The target is a toxin-antitoxin system HicB family antitoxin from the Terrabacteria group.

Target sequence, possibly a single domain: MKLDDALKATYPITIIPAQEGGYVAVFPDLPGLLTQAETLEELMVMAEDAKRGWMEVVSAQGQDIPAPGSGGDVDTYSGKFNLRVPKTLHRDLARRAEREGVSLNQWAVTLLAEGNRAG

Starting minibinder: SREEEELLRNFLELRRRLREILREGSTFRLVYALGVLVAEANTPDEEAVLRVAREFRRWAAKFVGERVRVEIKIRYDPETGRYSLSAMTLPQ

The two are predicted to dock like this:
Amino acid sequence: MKLDDALKATYPITIIPAQEGGYVAVFPDLPGLLTQAETLEELMVMAEDAKRGWMEVVSAQGQDIPAPGSGGDVDTYSGKFNLRVPKTLHRDLARRAEREGVSLNQWAVTLLAEGNRAG
Amino acid sequence: SREEEELLRNFLELRRRLREILREGSTFRLVYALGVLVAEANTPDEEAVLRVAREFRRWAAKFVGERVRVEIKIRYDPETGRYSLSAMTLPQ
């Protein structure tokens, strides 16, 4: 989703009571986002602010924001997998990454993302 | 996932430690998002704000990694007698 649409959408929130008092909030569809407050009223304010910040960072990275109800699918993937490439391709990727001023991993991710869209 | 469960467990434990340090008359904010840990605190207790800074440094590695860099700012407001802390991990 685009940032403007995501800001208007309703995302589920999971609220976890803390043993010492207070609450922690997790958005199942927005991975890697945790916030907390002492009261539920404060938590809703803090969670909304944290959600906005999360979405703004993801959007600034050029990524689509996950839709409500989509997080479980993404969470089944670690984002890591093993790939073996020919030695000459490895060298060529490394040389190109250096010229582009990015890491080999960053360059490979760019090419994989472009190739995935082109199909 | 196991990584998400560990992240939540660490966040709950850090929150508990910060709440124990920051007693009555204090407030704090703790957020983790996309590999960045952020803490803010406001307290009249100088010793508490220094302890929060120390705990933030200690725990930052559990959220971001052993090579984590942090920025911690502490300000004293003589008109209110209160200390403000702002702490965050820095991108690598």

All structures and outcomes described here are a model's predictions, plausible but untested by experiment.

The first mutant, V31R/A33R/L34G, is far inferior by the score to the starting design, which remains the current lead. Binder V31 and A33 are strand residues that only graze the target, whereas binder L34, in the following loop, rests against a hydrophobic patch of target W54, V57 and V58. The mutant trades that side chain for glycine, adds two bulky cations and cannot be placed reliably.

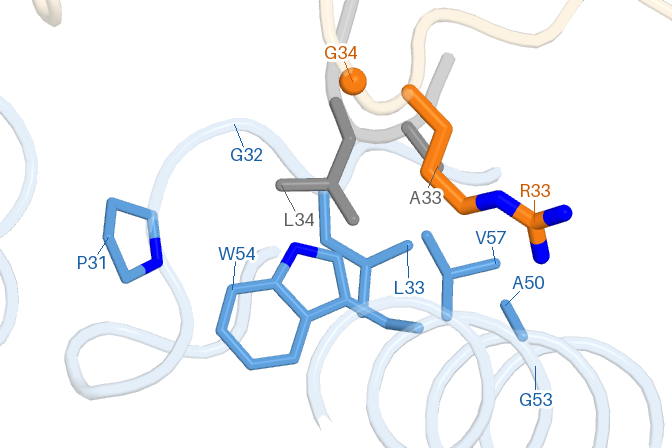
L34G and A33R, with old side chains gray, new ones orange and target residues, including W54 and V57, blue. Each close-up shows one of several predicted models, with close polar atoms joined by dashes; a bond that most other predictions lack is treated as absent in the text.

With A33R and L34G alone, predicted binding is reduced, though less severely. Binder R33 lies against target G53 and W54, but G34 scarcely reaches the patch and loses a backbone hydrogen bond to target G32. The comparison implicates V31R in the previous collapse, perhaps because arginine fits poorly beside target L34 and T35.

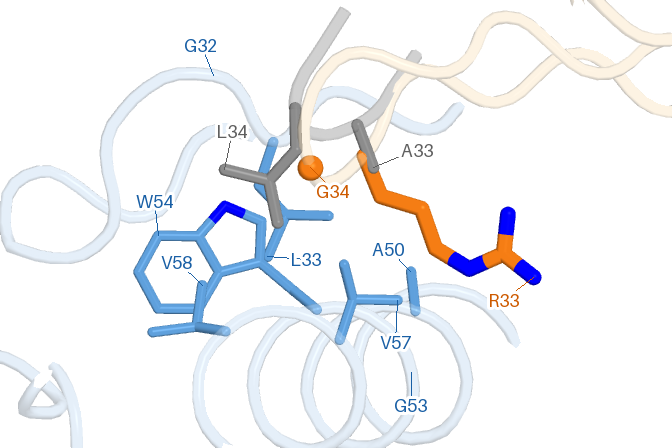
L34G and A33R near target G53, W54, V57 and V58.

The F28S/L30N/Y32S mutant is much less likely to bind, by the model. In the current lead, F28 and L30 contact target Q36, while Y32 covers target G32 and L34 and pairs its backbone with the latter. Small polar replacements probably strip away the packing that supports this strand pairing, and no dependable binding mode remains.

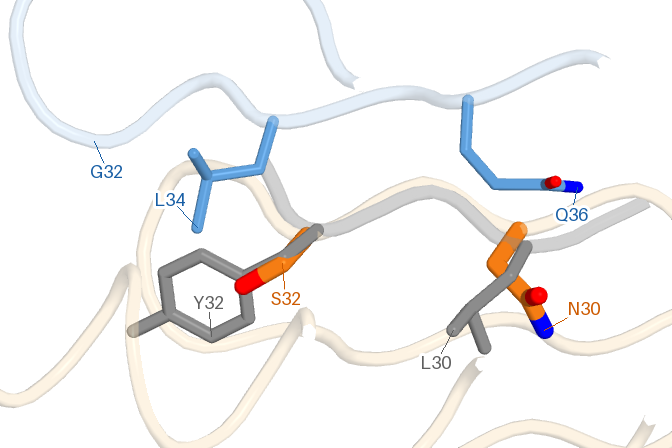
L30N and Y32S overlaid on the current lead's pose, beside target G32, L34 and Q36.

Combining L12H with R15Y is expected to hurt greatly. On the binder's first helix, L12 touches target V24. Nearby, binder R15 forms salt bridges with target E20 and E38 and hydrogen-bonds to the target's Q36 side chain and G21 and A37 backbones. Tyrosine cannot reproduce that charged network, a plausible reason why the mutant finds no clear position, though L12H may contribute.

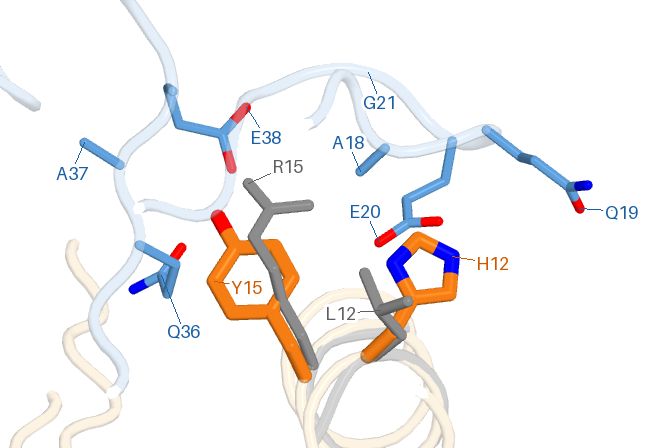
R15Y and L12H superimposed on the current lead, near target E20, Q36 and E38.

With L7A, R15Y and L34D, the modelled interface deteriorates sharply. Besides removing the arginine, this mutant shortens binder L7, which leans on target L34, and offers a carboxylate to the hydrophobic patch around target W54. Any of these could explain its uncertain placement.

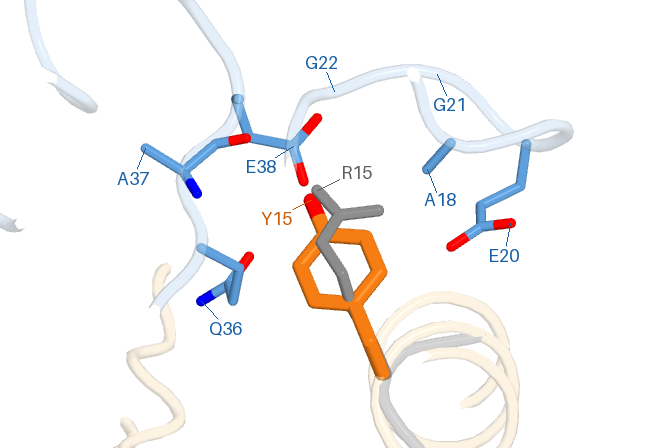
R15Y in the current lead's pose, among target E20, G21, Q36 and E38.

The L30I/A33R/L34G mutant is inferior by the score. Binder I30 still contacts target Q36, and V31 gains packing with target T35. Binder G34 keeps its backbone bond to target G32 but leaves the patch bare, while R15 loses its bond to target A37 and R19 its contact with target G21. Adding L30I thus does not rescue the other two mutations.

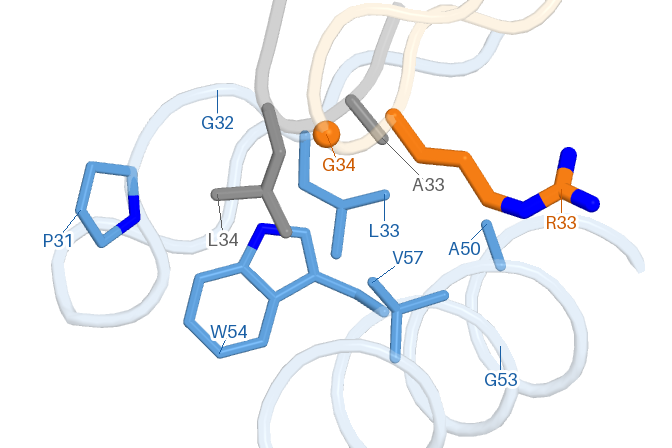
L34G and A33R beside target G32, G53 and W54.

For F11W/R15V/R19Q, predicted binding is greatly reduced. Binder F11 normally nestles among target V24, L34, T35 and Q36, where tryptophan may be too large. Binder R19 joins R15 in pairing with target E38, so replacing both removes the charges that complement this acidic site. The model cannot dock the mutant convincingly.

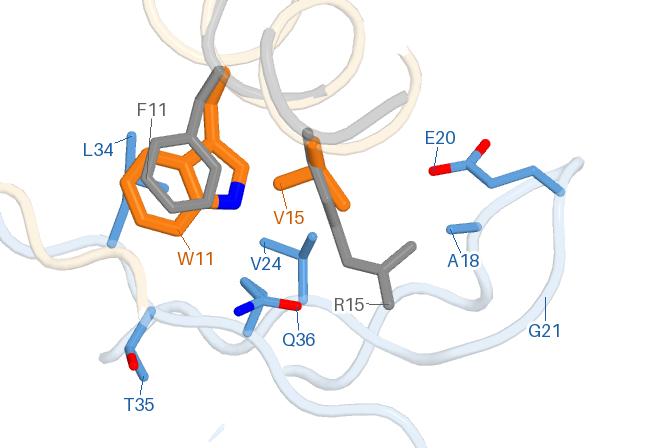
R15V and F11W overlaid on the current lead, with target E20, V24, L34 and Q36.

Together, L7V, L12S and A33Y are expected to hurt badly. The first two reduce the nonpolar surface offered to target L34 and V24, respectively. The third puts a large ring where alanine only brushes target G32, L33 and W54. Without a reliable complex, lost packing cannot be distinguished from crowding.

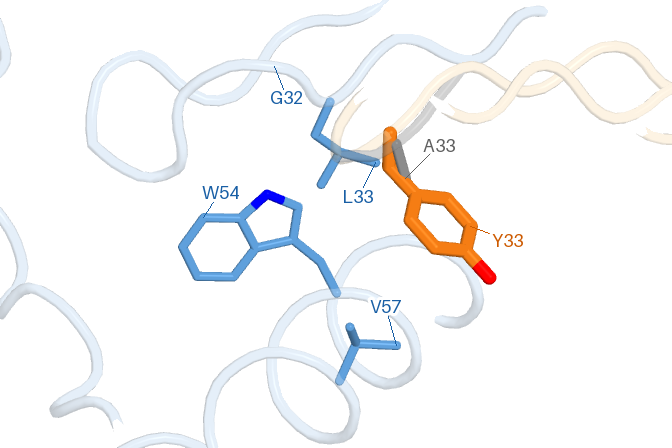
A33Y next to target G32, L33, W54 and V57.

The model rates R19M/L30F/L34N far less likely to bind. Methionine cannot keep binder R19's salt bridge to target E38, phenylalanine adds bulk beside target Q36, and asparagine is a polar partner for the target's W54 patch. The mutant has no settled position, and no single cause stands out.

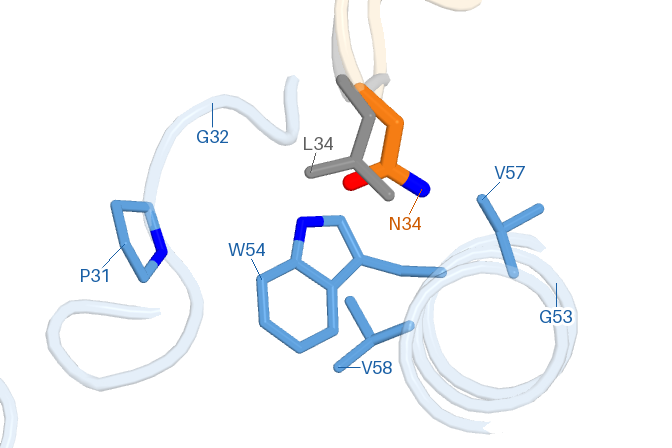
L34N superimposed on the current lead, facing target W54, V57 and V58.

The L12E/L30E/L34G mutant is far inferior by the score. It removes leucines that contact target V24, Q36 and the W54 patch, respectively, and leaves the binding mode undefined. Some earlier mutants stay docked despite L34G, which suggests that one or both glutamates add to the damage.

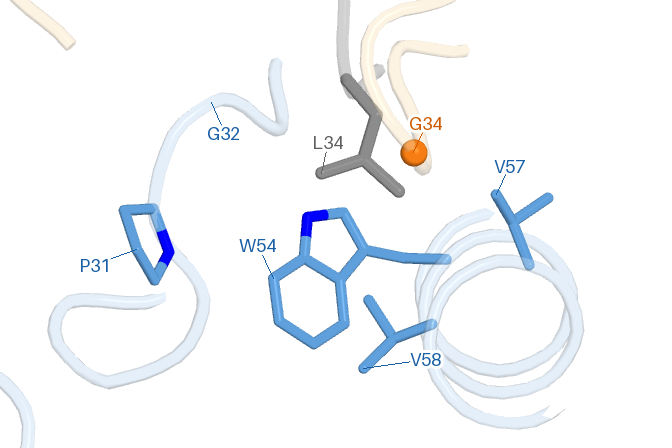
L34G in the current lead's pose, opposite target W54, V57 and V58.

With E4R and L30E, predicted binding is reduced. Binder R4 removes a close like-charge pairing with target D75 and hydrogen-bonds to the backbone of target P28. Binder E30 stays against target Q36 and adds a backbone bond to it, but R15 loses its bond to target A37. These mostly favorable contact changes do not readily explain the decline.

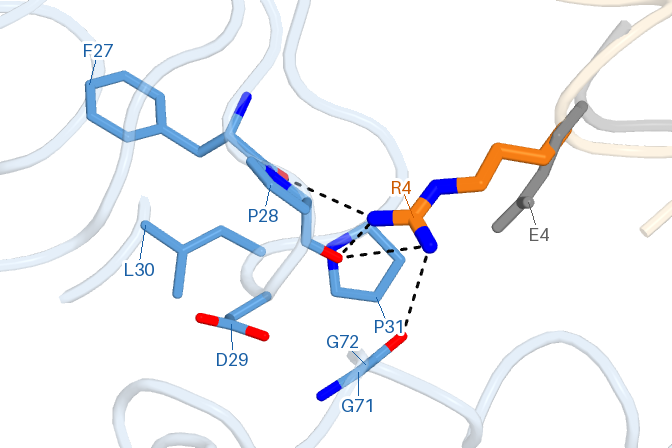
E4R near target F27, P28 and D29.

The modelled interface deteriorates severely with R19P, A33F and L34I. Proline removes binder R19's interactions with target E20 and E38 and may distort the helix. Phenylalanine adds bulk near target L33, while isoleucine reshapes the side chain facing target W54. No trustworthy complex emerges to separate these effects.

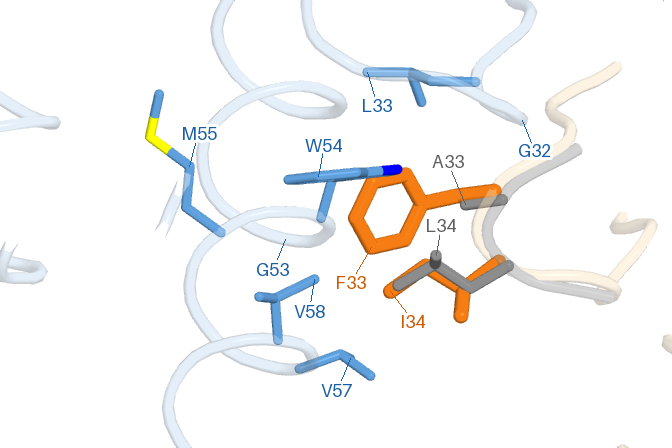
L34I and A33F overlaid on the current lead, beside target L33, W54 and V57.

The F28Y/L30I/K62R mutant is much less likely to bind, by the model. Binder positions 28 and 30 both meet target Q36, whereas K62, on the second helix, has no persistent target contact. All three mutations are conservative, and an earlier mutant docks with L30I, so the contacts offer no clear reason why this one cannot be placed.

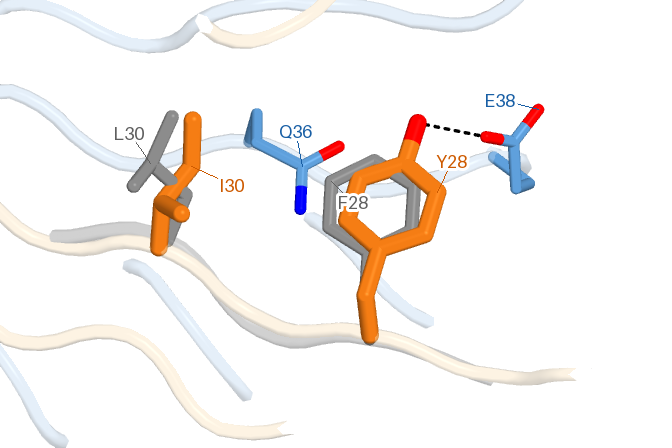
L30I and F28Y beside target Q36 and E38.

Pairing F11G with R16N is expected to hurt greatly. Glycine removes the ring that spans target V24, L34, T35 and Q36 and may loosen the binder's helix. Asparagine shortens binder R16, which lies against target E20. Losing the ring seems the likelier cause of the ill-defined docking, but neither mutation is tested alone.

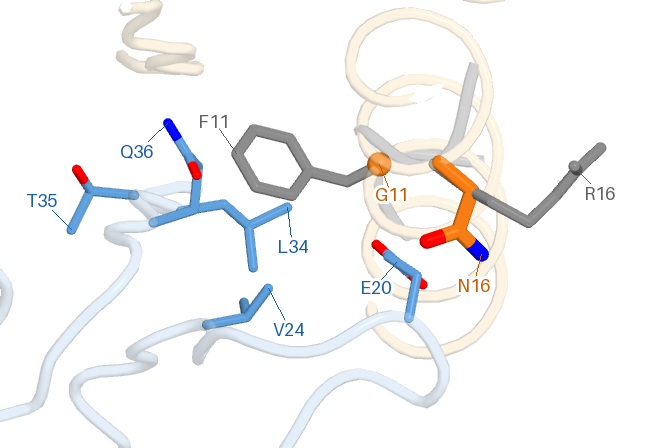
F11G and R16N superimposed on the current lead, with target E20, V24 and L34.

For L7W/L30M/L34R, predicted binding is sharply reduced. Tryptophan enlarges the side chain facing target L34, methionine brings flexibility beside target Q36, and arginine presents a charge to target W54, V57 and V58. Mismatches of size or polarity may be why the model finds no secure fit.

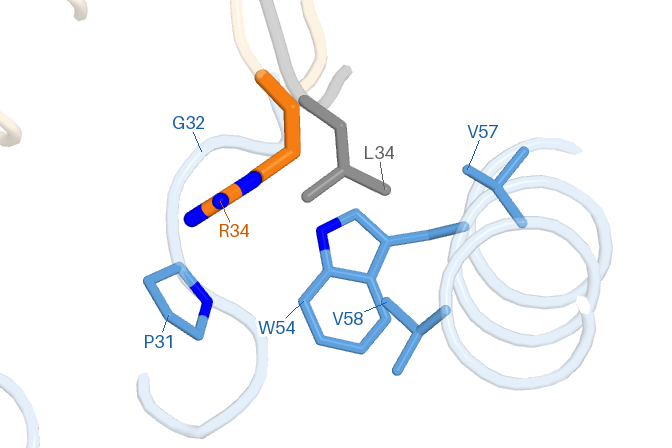
L34R in the current lead's pose, near target W54, V57 and V58.

The L12M/L34I/D45S mutant is superior by the score and replaces the starting design as the current lead. Binder M12 contacts target I16 instead of V24. Binder I34 keeps the backbone bond to target G32 and the packing with W54 and V57, though not V58. Binder loop position 45 makes no lasting target contact before or after. Both interface mutations preserve hydrophobicity and may refine the fit, but the gain belongs to the three together. Isoleucine's acceptance here points to R19P or A33F in the earlier L34I mutant.

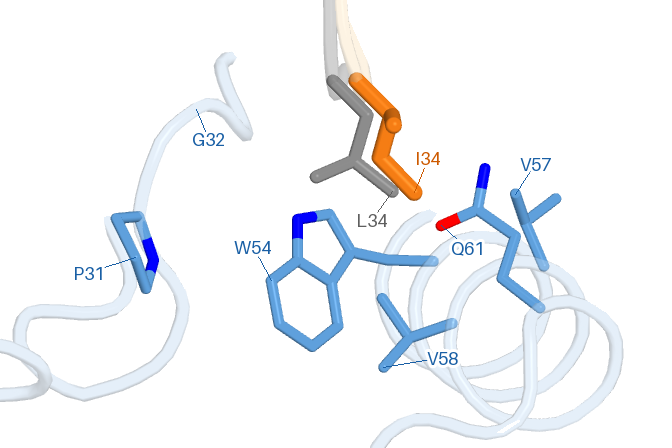
L34I with target G32, W54, V57 and V58.

When Y32F and A33S are added, predicted binding is improved, and both are carried forward. Binder F32 retains the packing with target G32 and L34 and the backbone bond to the latter, so the tyrosine hydroxyl appears dispensable. Binder S33 skims target G32 and L33, as alanine does, and also brushes target W54. Such small contact changes leave the source of the gain uncertain.

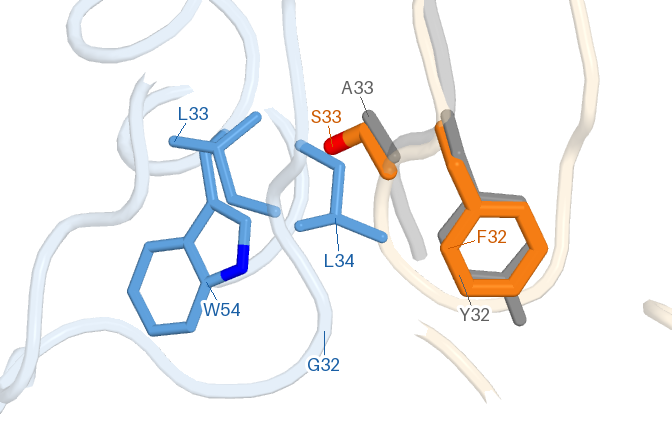
Y32F and A33S beside target G32, L33, L34 and W54.

The best design carries L12M, Y32F, A33S, L34I and D45S. It is far superior to the start by the score, and its interface is predicted with confidence.

Final sequence: SREEEELLRNFMELRRRLREILREGSTFRLVFSIGVLVAEANTPSEEAVLRVAREFRRWAAKFVGERVRVEIKIRYDPETGRYSLSAMTLPQ

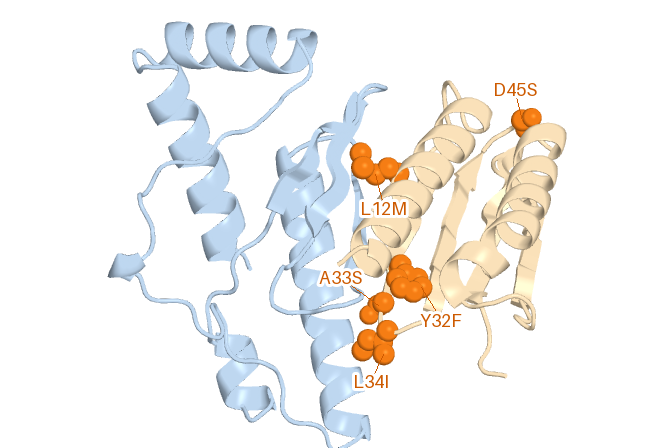
The final complex, with the target pale blue, the binder pale orange and the mutated side chains as orange spheres.

The predictions favor a binder that meets this target with a helix and a paired strand, although every preference is inferred from combined mutations. On the helix, they favor arginines at 15 and 19 to complement target E20 and E38, and phenylalanine at 11 with nonpolar residues at 7, 8 and 12 to cover target I16, V24 and L34. Along the strand, they favor hydrophobic side chains at 28 and 30 against target Q36, an aromatic residue at 32 whose backbone pairs with target L34, and a small residue at 33. Binder position 34 is best served by leucine or isoleucine against target W54 and V57.

The changes to avoid, by the model, are loss of the arginines at 15 and 19, small or polar replacements for the hydrophobic contacts, arginine at 31, bulk at 33, and glycine or a polar or charged side chain at 34.